# Editing a minibinder against ribosomal protein uS9

Our target was the bacterial small ribosomal subunit protein uS9.

Target sequence: MEKTNALGRRKEATARVNILHGEGSGKFTINGEDYKKYFPQGIYQLIIEQPFKILGLEGRYDFTANTRGGGVKGQAEAIRLGISRALIAINPEYRSLLKKSGLLTRDPRVVERKKPGKKKARKSFQFSKR

Starting minibinder: SEEAERRRRLRQIVLEIQDRFDDLVDDFLARPGLSDRDLERYLDEAEDIAEDMERAFRRAGATPREMRKARTLREDFVDDMRELVRAARAQ

Predicted starting complex, target first:
């Protein structure tokens, strides 16, 4: 069975997501458990479902995910990002709508994160031109 | 099968290109005080990444339909960088 593997990272959480290409029953498995058992709270179930709902793909794919680190919200968001990246690899035209819906944005607080005063932890480099 | 392997290769290309654009954006956002020359270099790099994607798709034997999808993705990535650069110039 064809599958697409993608990695999602969010804060301290990491998720490896595999989307199964065959005709699916909408089965979502996280760390070996049904996703509603792994995330009993509905808010996180909705987060997991969001990429499929936005693209009109409900029931079309099964996926498995292995996640570690972070808290429950971070894990759900890492899985969502992994799903989104895998779906874009399956059909690149999905990226625009997923981005517009906020599923590809970085942590909203990045804008207020202190700007690094040092970039020389490694050698400084200049982007090369043509 | 050869078709399945081709499709897998195209998906891998997209995943890698997504990573490269994300890294470029991360680098952009981490640097204060970019000059106009620096901003143009980011735009050029975004275009280079997009061109690499199209070349890789073509080398992998992408169909005309798949190439059209790659072009759509290229435009979306480059537009992202253009918007970032525009915002930085307005500061």
């Amino acid at each position: 069975m064809e599958k697409t593997n993608a990695l999602g990272r969010r804060k301290e959480a990491t998720a490896r997501v595999n989307i199964l290409h065959g005709e699916g029953s909408g089965k979502f498995t996280i760390n070996g458990e049904d996703y509603k058992k792994y995330f009993p709270q509905g808010i996180y179930q909705l987060i997991i479902e969001q990429p499929f709902k936005i693209l009109g793909l409900e029931g079309r794919y099964d996926f498995t995910a292995n996640t570690r680190g972070g808290g429950v919200k971070g894990q759900a968001e890492a899985i969502r990002l992994g799903i989104s990246r895998a779906l874009i690899a399956i059909n690149p035209e999905y990226r625009s709508l997923l981005k517009k819906s906020g599923l590809l944005t970085r942590d909203p607080r990045v804008v207020e994160r202190k700007k690094p005063g040092k970039k020389k932890a490694r050698k400084s480099f200049q982007f090369s031109k043509r | 099968s050869e078709e399945a392997e081709r499709r897998r290769r195209l998906r891998q290309i997209v995943l890698e290109i997504q990573d490269r654009f994300d890294d470029l954006v991360d680098d952009f956002l981490a640097r204060p005080g970019l000059s106009d020359r620096d901003l143009e270099r980011y735009l050029d790099e975004a275009e280079d990444i997009a061109e690499d994607m199209e070349r890789a798709f073509r080398r992998a034997g992408a169909t005309p339909r798949e190439m059209r999808k790659a072009r759509t993705l290229r435009e979306d990535f480059v537009d992202d960088m253009r918007e970032l650069v525009r915002a930085a110039r307005a500061q």

All structures and binding outcomes here were computed, and none was tested experimentally.

## Q18L

Taken alone, the Q18L variant was predicted to bind far more tightly than the starting design. In the binder's first helix, glutamine had touched target R85 and I88 and hydrogen-bonded to the R85 backbone. Leucine kept only I88, probably a better partner for a nonpolar side chain.

The pose shifted too: binder R11 and D76 gained hydrogen bonds to the target backbone, while binder D22 and D76 each lost a salt bridge. This design became our baseline, the one to beat.

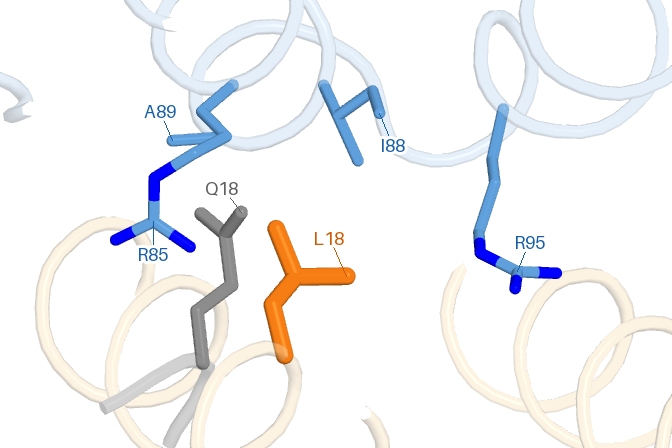
Q18L beside target R85, I88, A89 and R95, with the old side chain gray, the new one orange and target residues blue. Throughout, dashed lines are the polar contacts of just the one model drawn; the text counts only contacts that most of the models share.

## F21Y/D22Q/D76L

Once F21Y/D22Q/D76L was introduced, the design became a far weaker predicted binder, with no reliable pose. Binder F21 had only grazed target R95, but D22 had formed a salt bridge with target R106, and D76 a hydrogen bond with the backbone of target S96. Removing two acids facing a basic surface may have been costly.

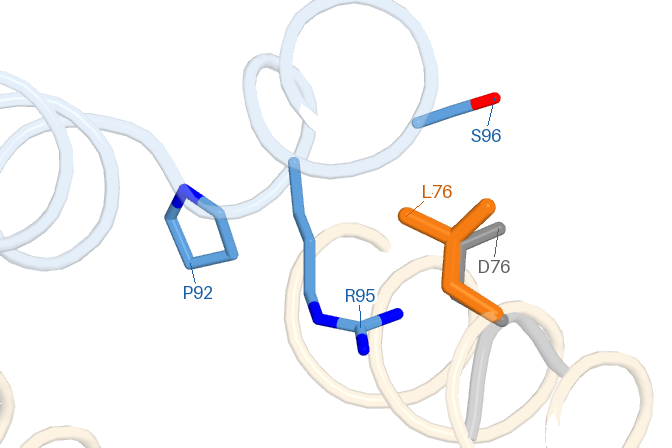
D76L overlaid on the baseline pose, near target P92, R95 and S96.

## F57Y

With F57Y in place, the binder roughly matched the baseline in predicted binding. This second-helix position went from no lasting contact to brushing target P92, while the pose moved and binder D76 lost its backbone hydrogen bond. The added hydroxyl apparently offered little, and it was not kept.

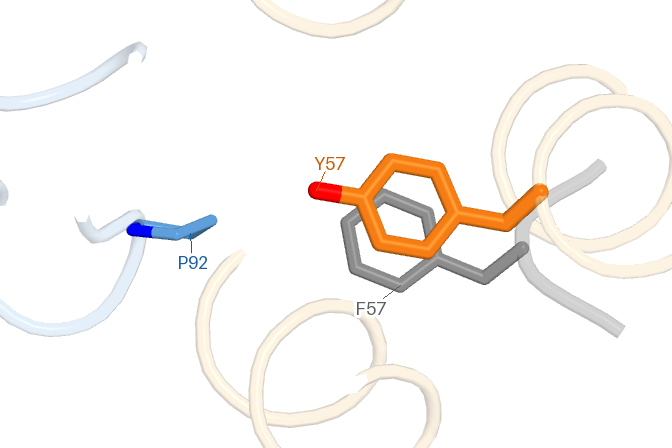
F57Y beside target P92.

## D22Q/D26F/K69R

The verdict on D22Q/D26F/K69R was sharply reduced predicted binding, and the binder could not be placed with confidence. Both first-helix aspartates had paired with target R106, while binder K69 had rested against target P92 and E93. Neutral replacements cannot form those salt bridges, a plausible cause, although K69R may have contributed.

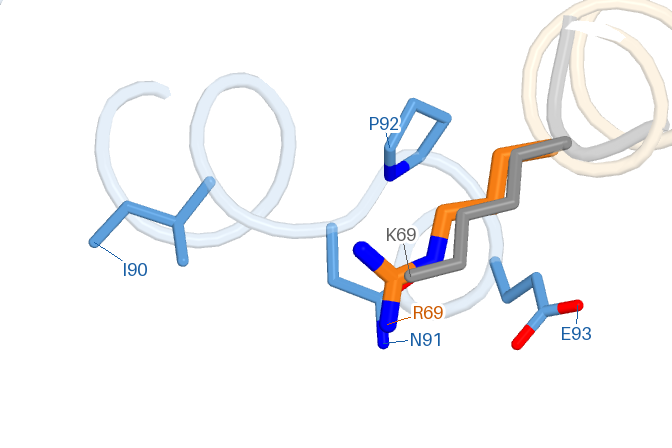
K69R overlaid on the baseline pose, near target I90, N91, P92 and E93.

## D80E

On its own, D80E yielded a design expected to bind more tightly than the baseline. In the third helix, either acid formed salt bridges with target R95 and K99, so the contacts alone did not explain the gain. Perhaps glutamate's extra methylene let it reach those charges more comfortably. D80E joined Q18L in the baseline.

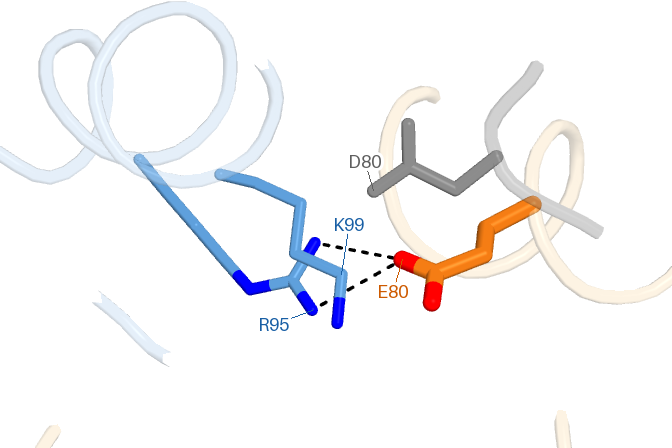
D80E with target R95 and K99.

## F21Y/Y42I/F77D

Once F21Y/Y42I/F77D went in, modeled binding became much weaker. Binder position 21 still only skimmed target R95, position 42 lost its contact with target F127, and in the shifted pose binder L24 left target F125.

Notice that binder D77 stayed against target R95 and added salt bridges to it and to target K99. Those did not rescue the design, possibly because of lost packing or the cost of taking an aspartate out of water.

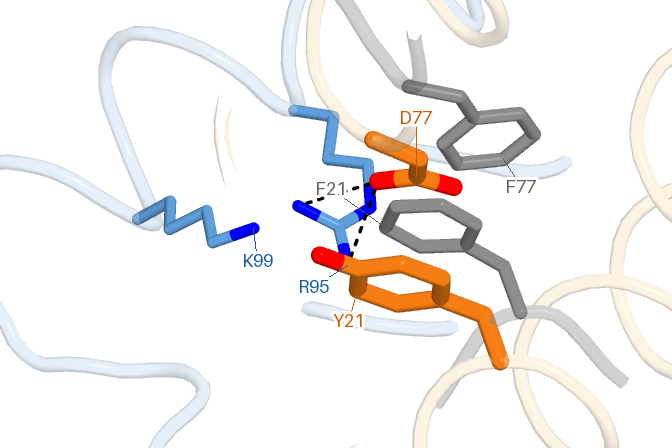
F77D and F21Y with target R95 and K99.

## E45L/K69N/E80H

With E45L/K69N/E80H in place, the binder was predicted to fall far short of the baseline. The pose moved, and binder position 45 lost target F125 and F127. Binder K69 had spanned target N91, P92 and E93, whereas asparagine reached only P92. At binder position 80, histidine hydrogen-bonded to target R95 but gave up both salt bridges, probably a poor exchange beside two positive charges.

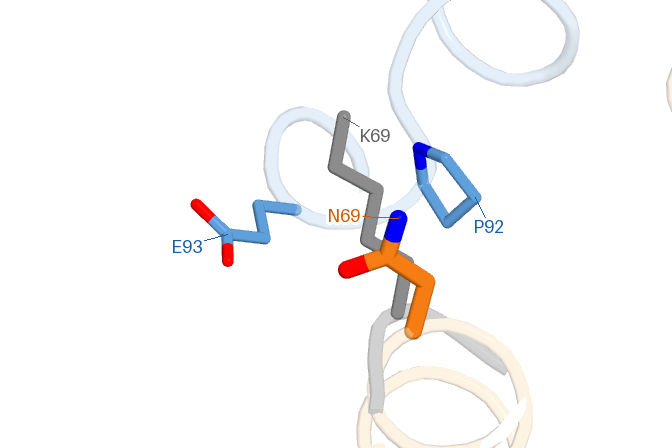
K69N near target P92 and E93, with the old binder overlaid on the new pose.

## D23Q/E45D/D76Y

For D23Q/E45D/D76Y, the computed verdict was greatly reduced binding, without a dependable pose. Binder D23 had paired with target R106, D76 with target R95, and E45 had lain against target F125 and F127. Again, neutralizing acids that faced arginines was a reasonable suspect, as was the tyrosine's bulk.

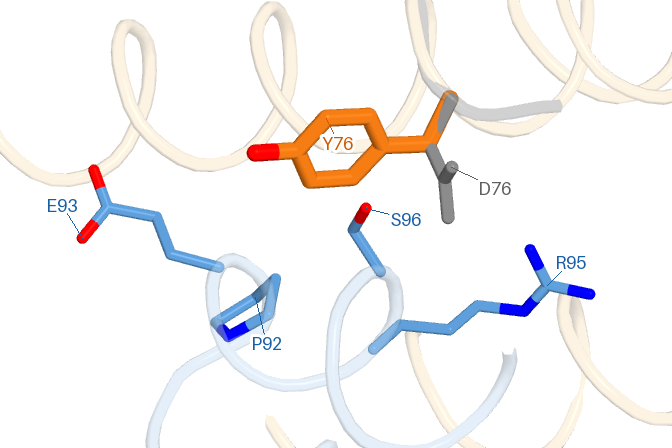
D76Y overlaid on the baseline pose, near target P92, E93, R95 and S96.

## R7T/R31I/D76A

Taken together, R7T/R31I/D76A gave a design expected to bind far less tightly than the baseline. No convincing arrangement emerged. The edits removed the partners in two salt bridges, binder R7 with target E2 and binder D76 with target R95. These may have mattered more than the binder's loop residue R31, which had merely brushed target F127.

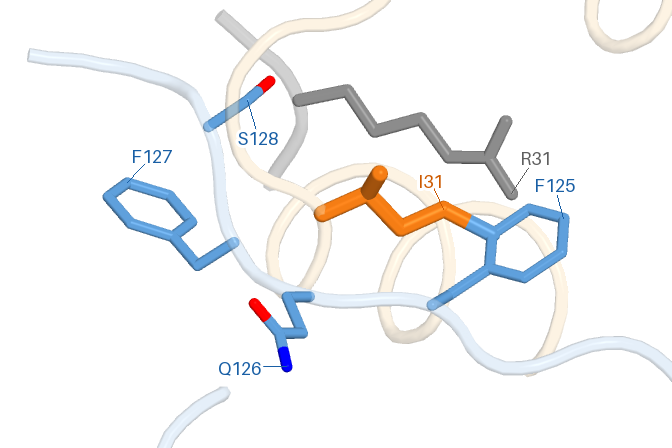
R31I near target F125, Q126, F127 and S128.

## E45F

Once E45F was introduced, predicted binding became neither clearly tighter nor weaker, and the baseline stayed. You might expect a new ring to stack with target F125 and F127, which the glutamate had touched. Instead it found no stable partner, and binder L24 and R41 also left those rings as the pose shifted.

These contacts therefore looked dispensable, suggesting that K69N or E80H, more than E45L, had caused the earlier drop.

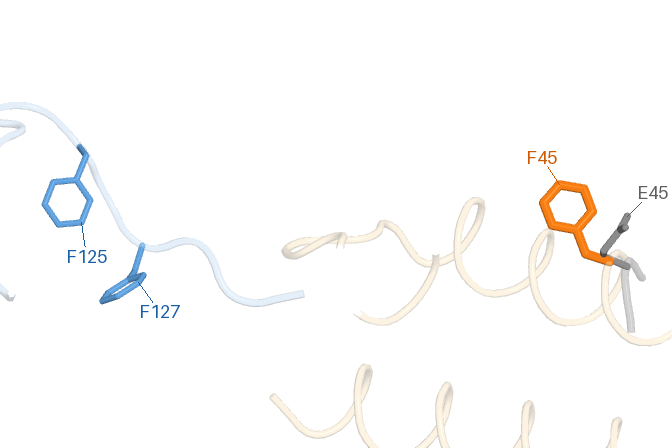
E45F with target F125 and F127.

## L15T

With L15T in place, the binder greatly underperformed the baseline in the predictions. This first-helix leucine had nestled against target R85 and A89; the smaller, more polar threonine scarcely reached them or target N5. In the altered pose, binder R11 lost its hydrogen bond to the target K3 backbone. A new salt bridge from binder D22 to target R85 apparently could not replace the nonpolar packing.

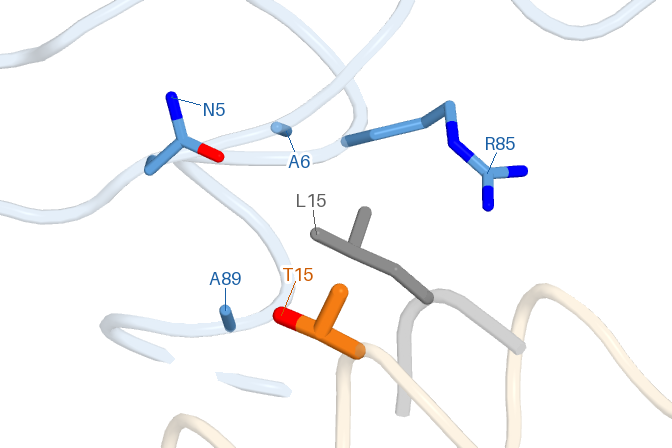
L15T near target N5, A6, R85 and A89.

## R8E/D26E/F77M

The verdict on R8E/D26E/F77M was improved predicted binding, and all three edits entered the baseline. Binder position 8, previously without a lasting contact, now grazed target K3. Binder E26 kept the salt bridge to target R106, M77 kept the packing against target R95, and binder D19 gained a salt bridge to target R106. Extra negative charge, longer reach or methionine's flexibility could each have helped, but no design separated them.

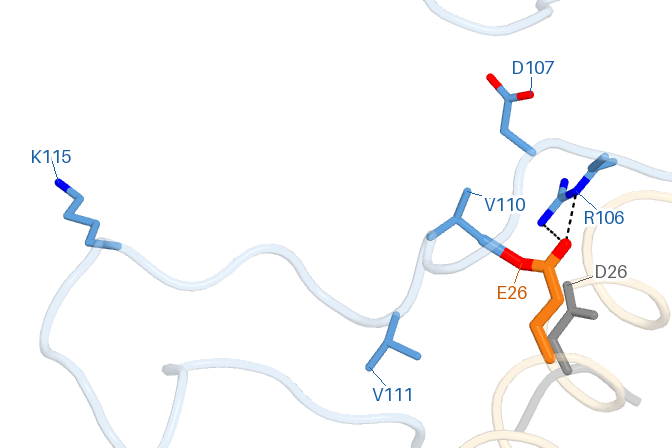
D26E near target R106, D107, V110, V111 and K115.

## V14G/D52Q/E80I

As a group, V14G/D52Q/E80I left the binder with far weaker expected binding and no trustworthy pose. Binder D52 had made no regular contact, but V14 had sat against target I88 and A89, and E80 had bridged target R95 and K99. Glycine offers no side chain and tends to destabilize helices, while isoleucine cannot pair with a charge, so either could have hurt.

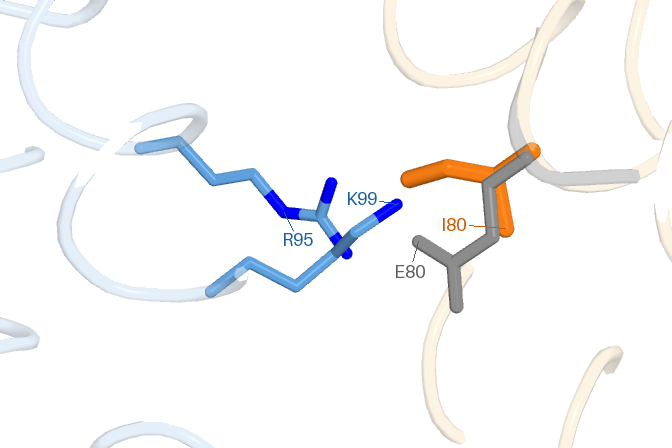
E80I overlaid on the baseline pose, near target R95 and K99.

## R11F/D22N/D76M

Once R11F/D22N/D76M was introduced, the design became a much weaker binder in the modeling, and its placement was uncertain. Binder R11 had formed a salt bridge with target E2, hydrogen-bonded to target K3 and T4, and touched target H21, A89 and I90. Phenylalanine could supply none of that polar bonding. Still, binder D22 had contacted target R106 and D76 had paired with target R95, so the cause remained unresolved.

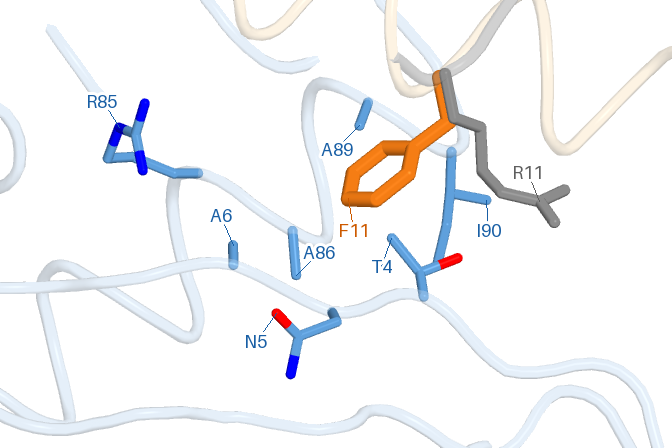
R11F overlaid on the baseline pose, near target T4, N5, A6, R85, A86, A89 and I90.

## D27M/R31V/E80D

With D27M/R31V/E80D in place, predicted binding fell far below the baseline, and no pose was credible. Binder D27 had leaned on target F125, with R31 lightly touching target S124 and F125. E80D undid an earlier gain, but aspartate had previously reached target R95 and K99, so the other edits probably contributed.

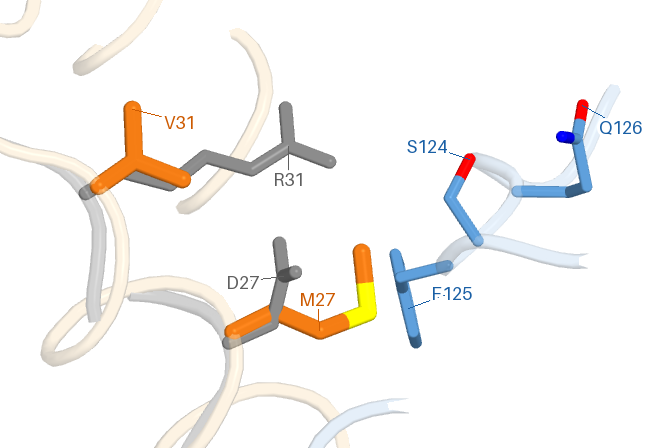
D27M and R31V overlaid on the baseline pose, near target S124, F125 and Q126.

## L73I

The verdict on L73I was a large reduction in predicted binding. Both side chains lay against target P92 and R95 from the third helix, so the contacts did not explain it. Isoleucine branches closer to the backbone, which may have suited the helix or its packing less well.

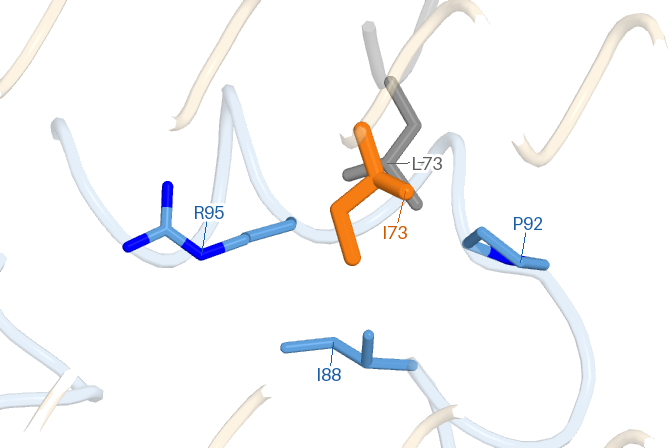
L73I near target I88, P92 and R95.

## Q18L/D80E/R8E/D26E/F77M

These five edits made up the best design, which had a confidently modeled interface and far better predicted binding than the start.

Final sequence: SEEAERRERLRQIVLEILDRFDDLVEDFLARPGLSDRDLERYLDEAEDIAEDMERAFRRAGATPREMRKARTLREDMVDEMRELVRAARAQ

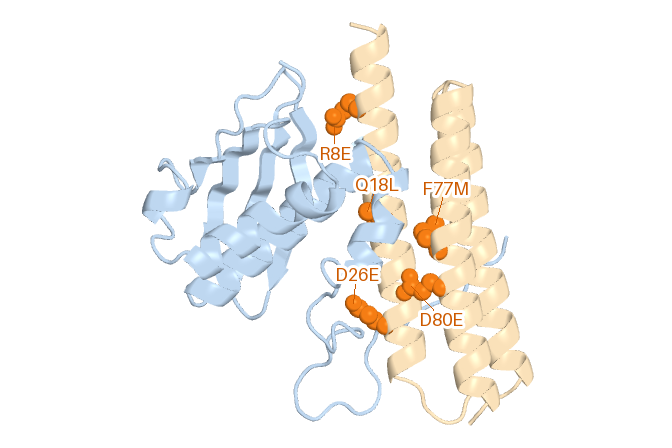
The final complex, with the target pale blue, the binder pale orange and the edited side chains as orange spheres.

So what did this target want? The predictions favored nonpolar binder residues V14, L15 and L18 over target I88 and A89, with binder R11 bonding to the target's N-terminal segment. In the third helix they favored leucine at 73 and accepted methionine at 77, both against target R95.

Around that packing, they favored acids facing the target's positive charges: binder E80 toward target R95 and K99, binder D76 toward target R95, and binder D19, D22, D23 and E26 around target R106. Single edits supported binder L15, L18, L73 and E80; the other preferences rested on contacts or combined edits.

The predictions argued against shrinking the first helix's nonpolar side chains, neutralizing the interface acids, or treating isoleucine as interchangeable with leucine. They also gave no reason to sacrifice packing for an extra salt bridge.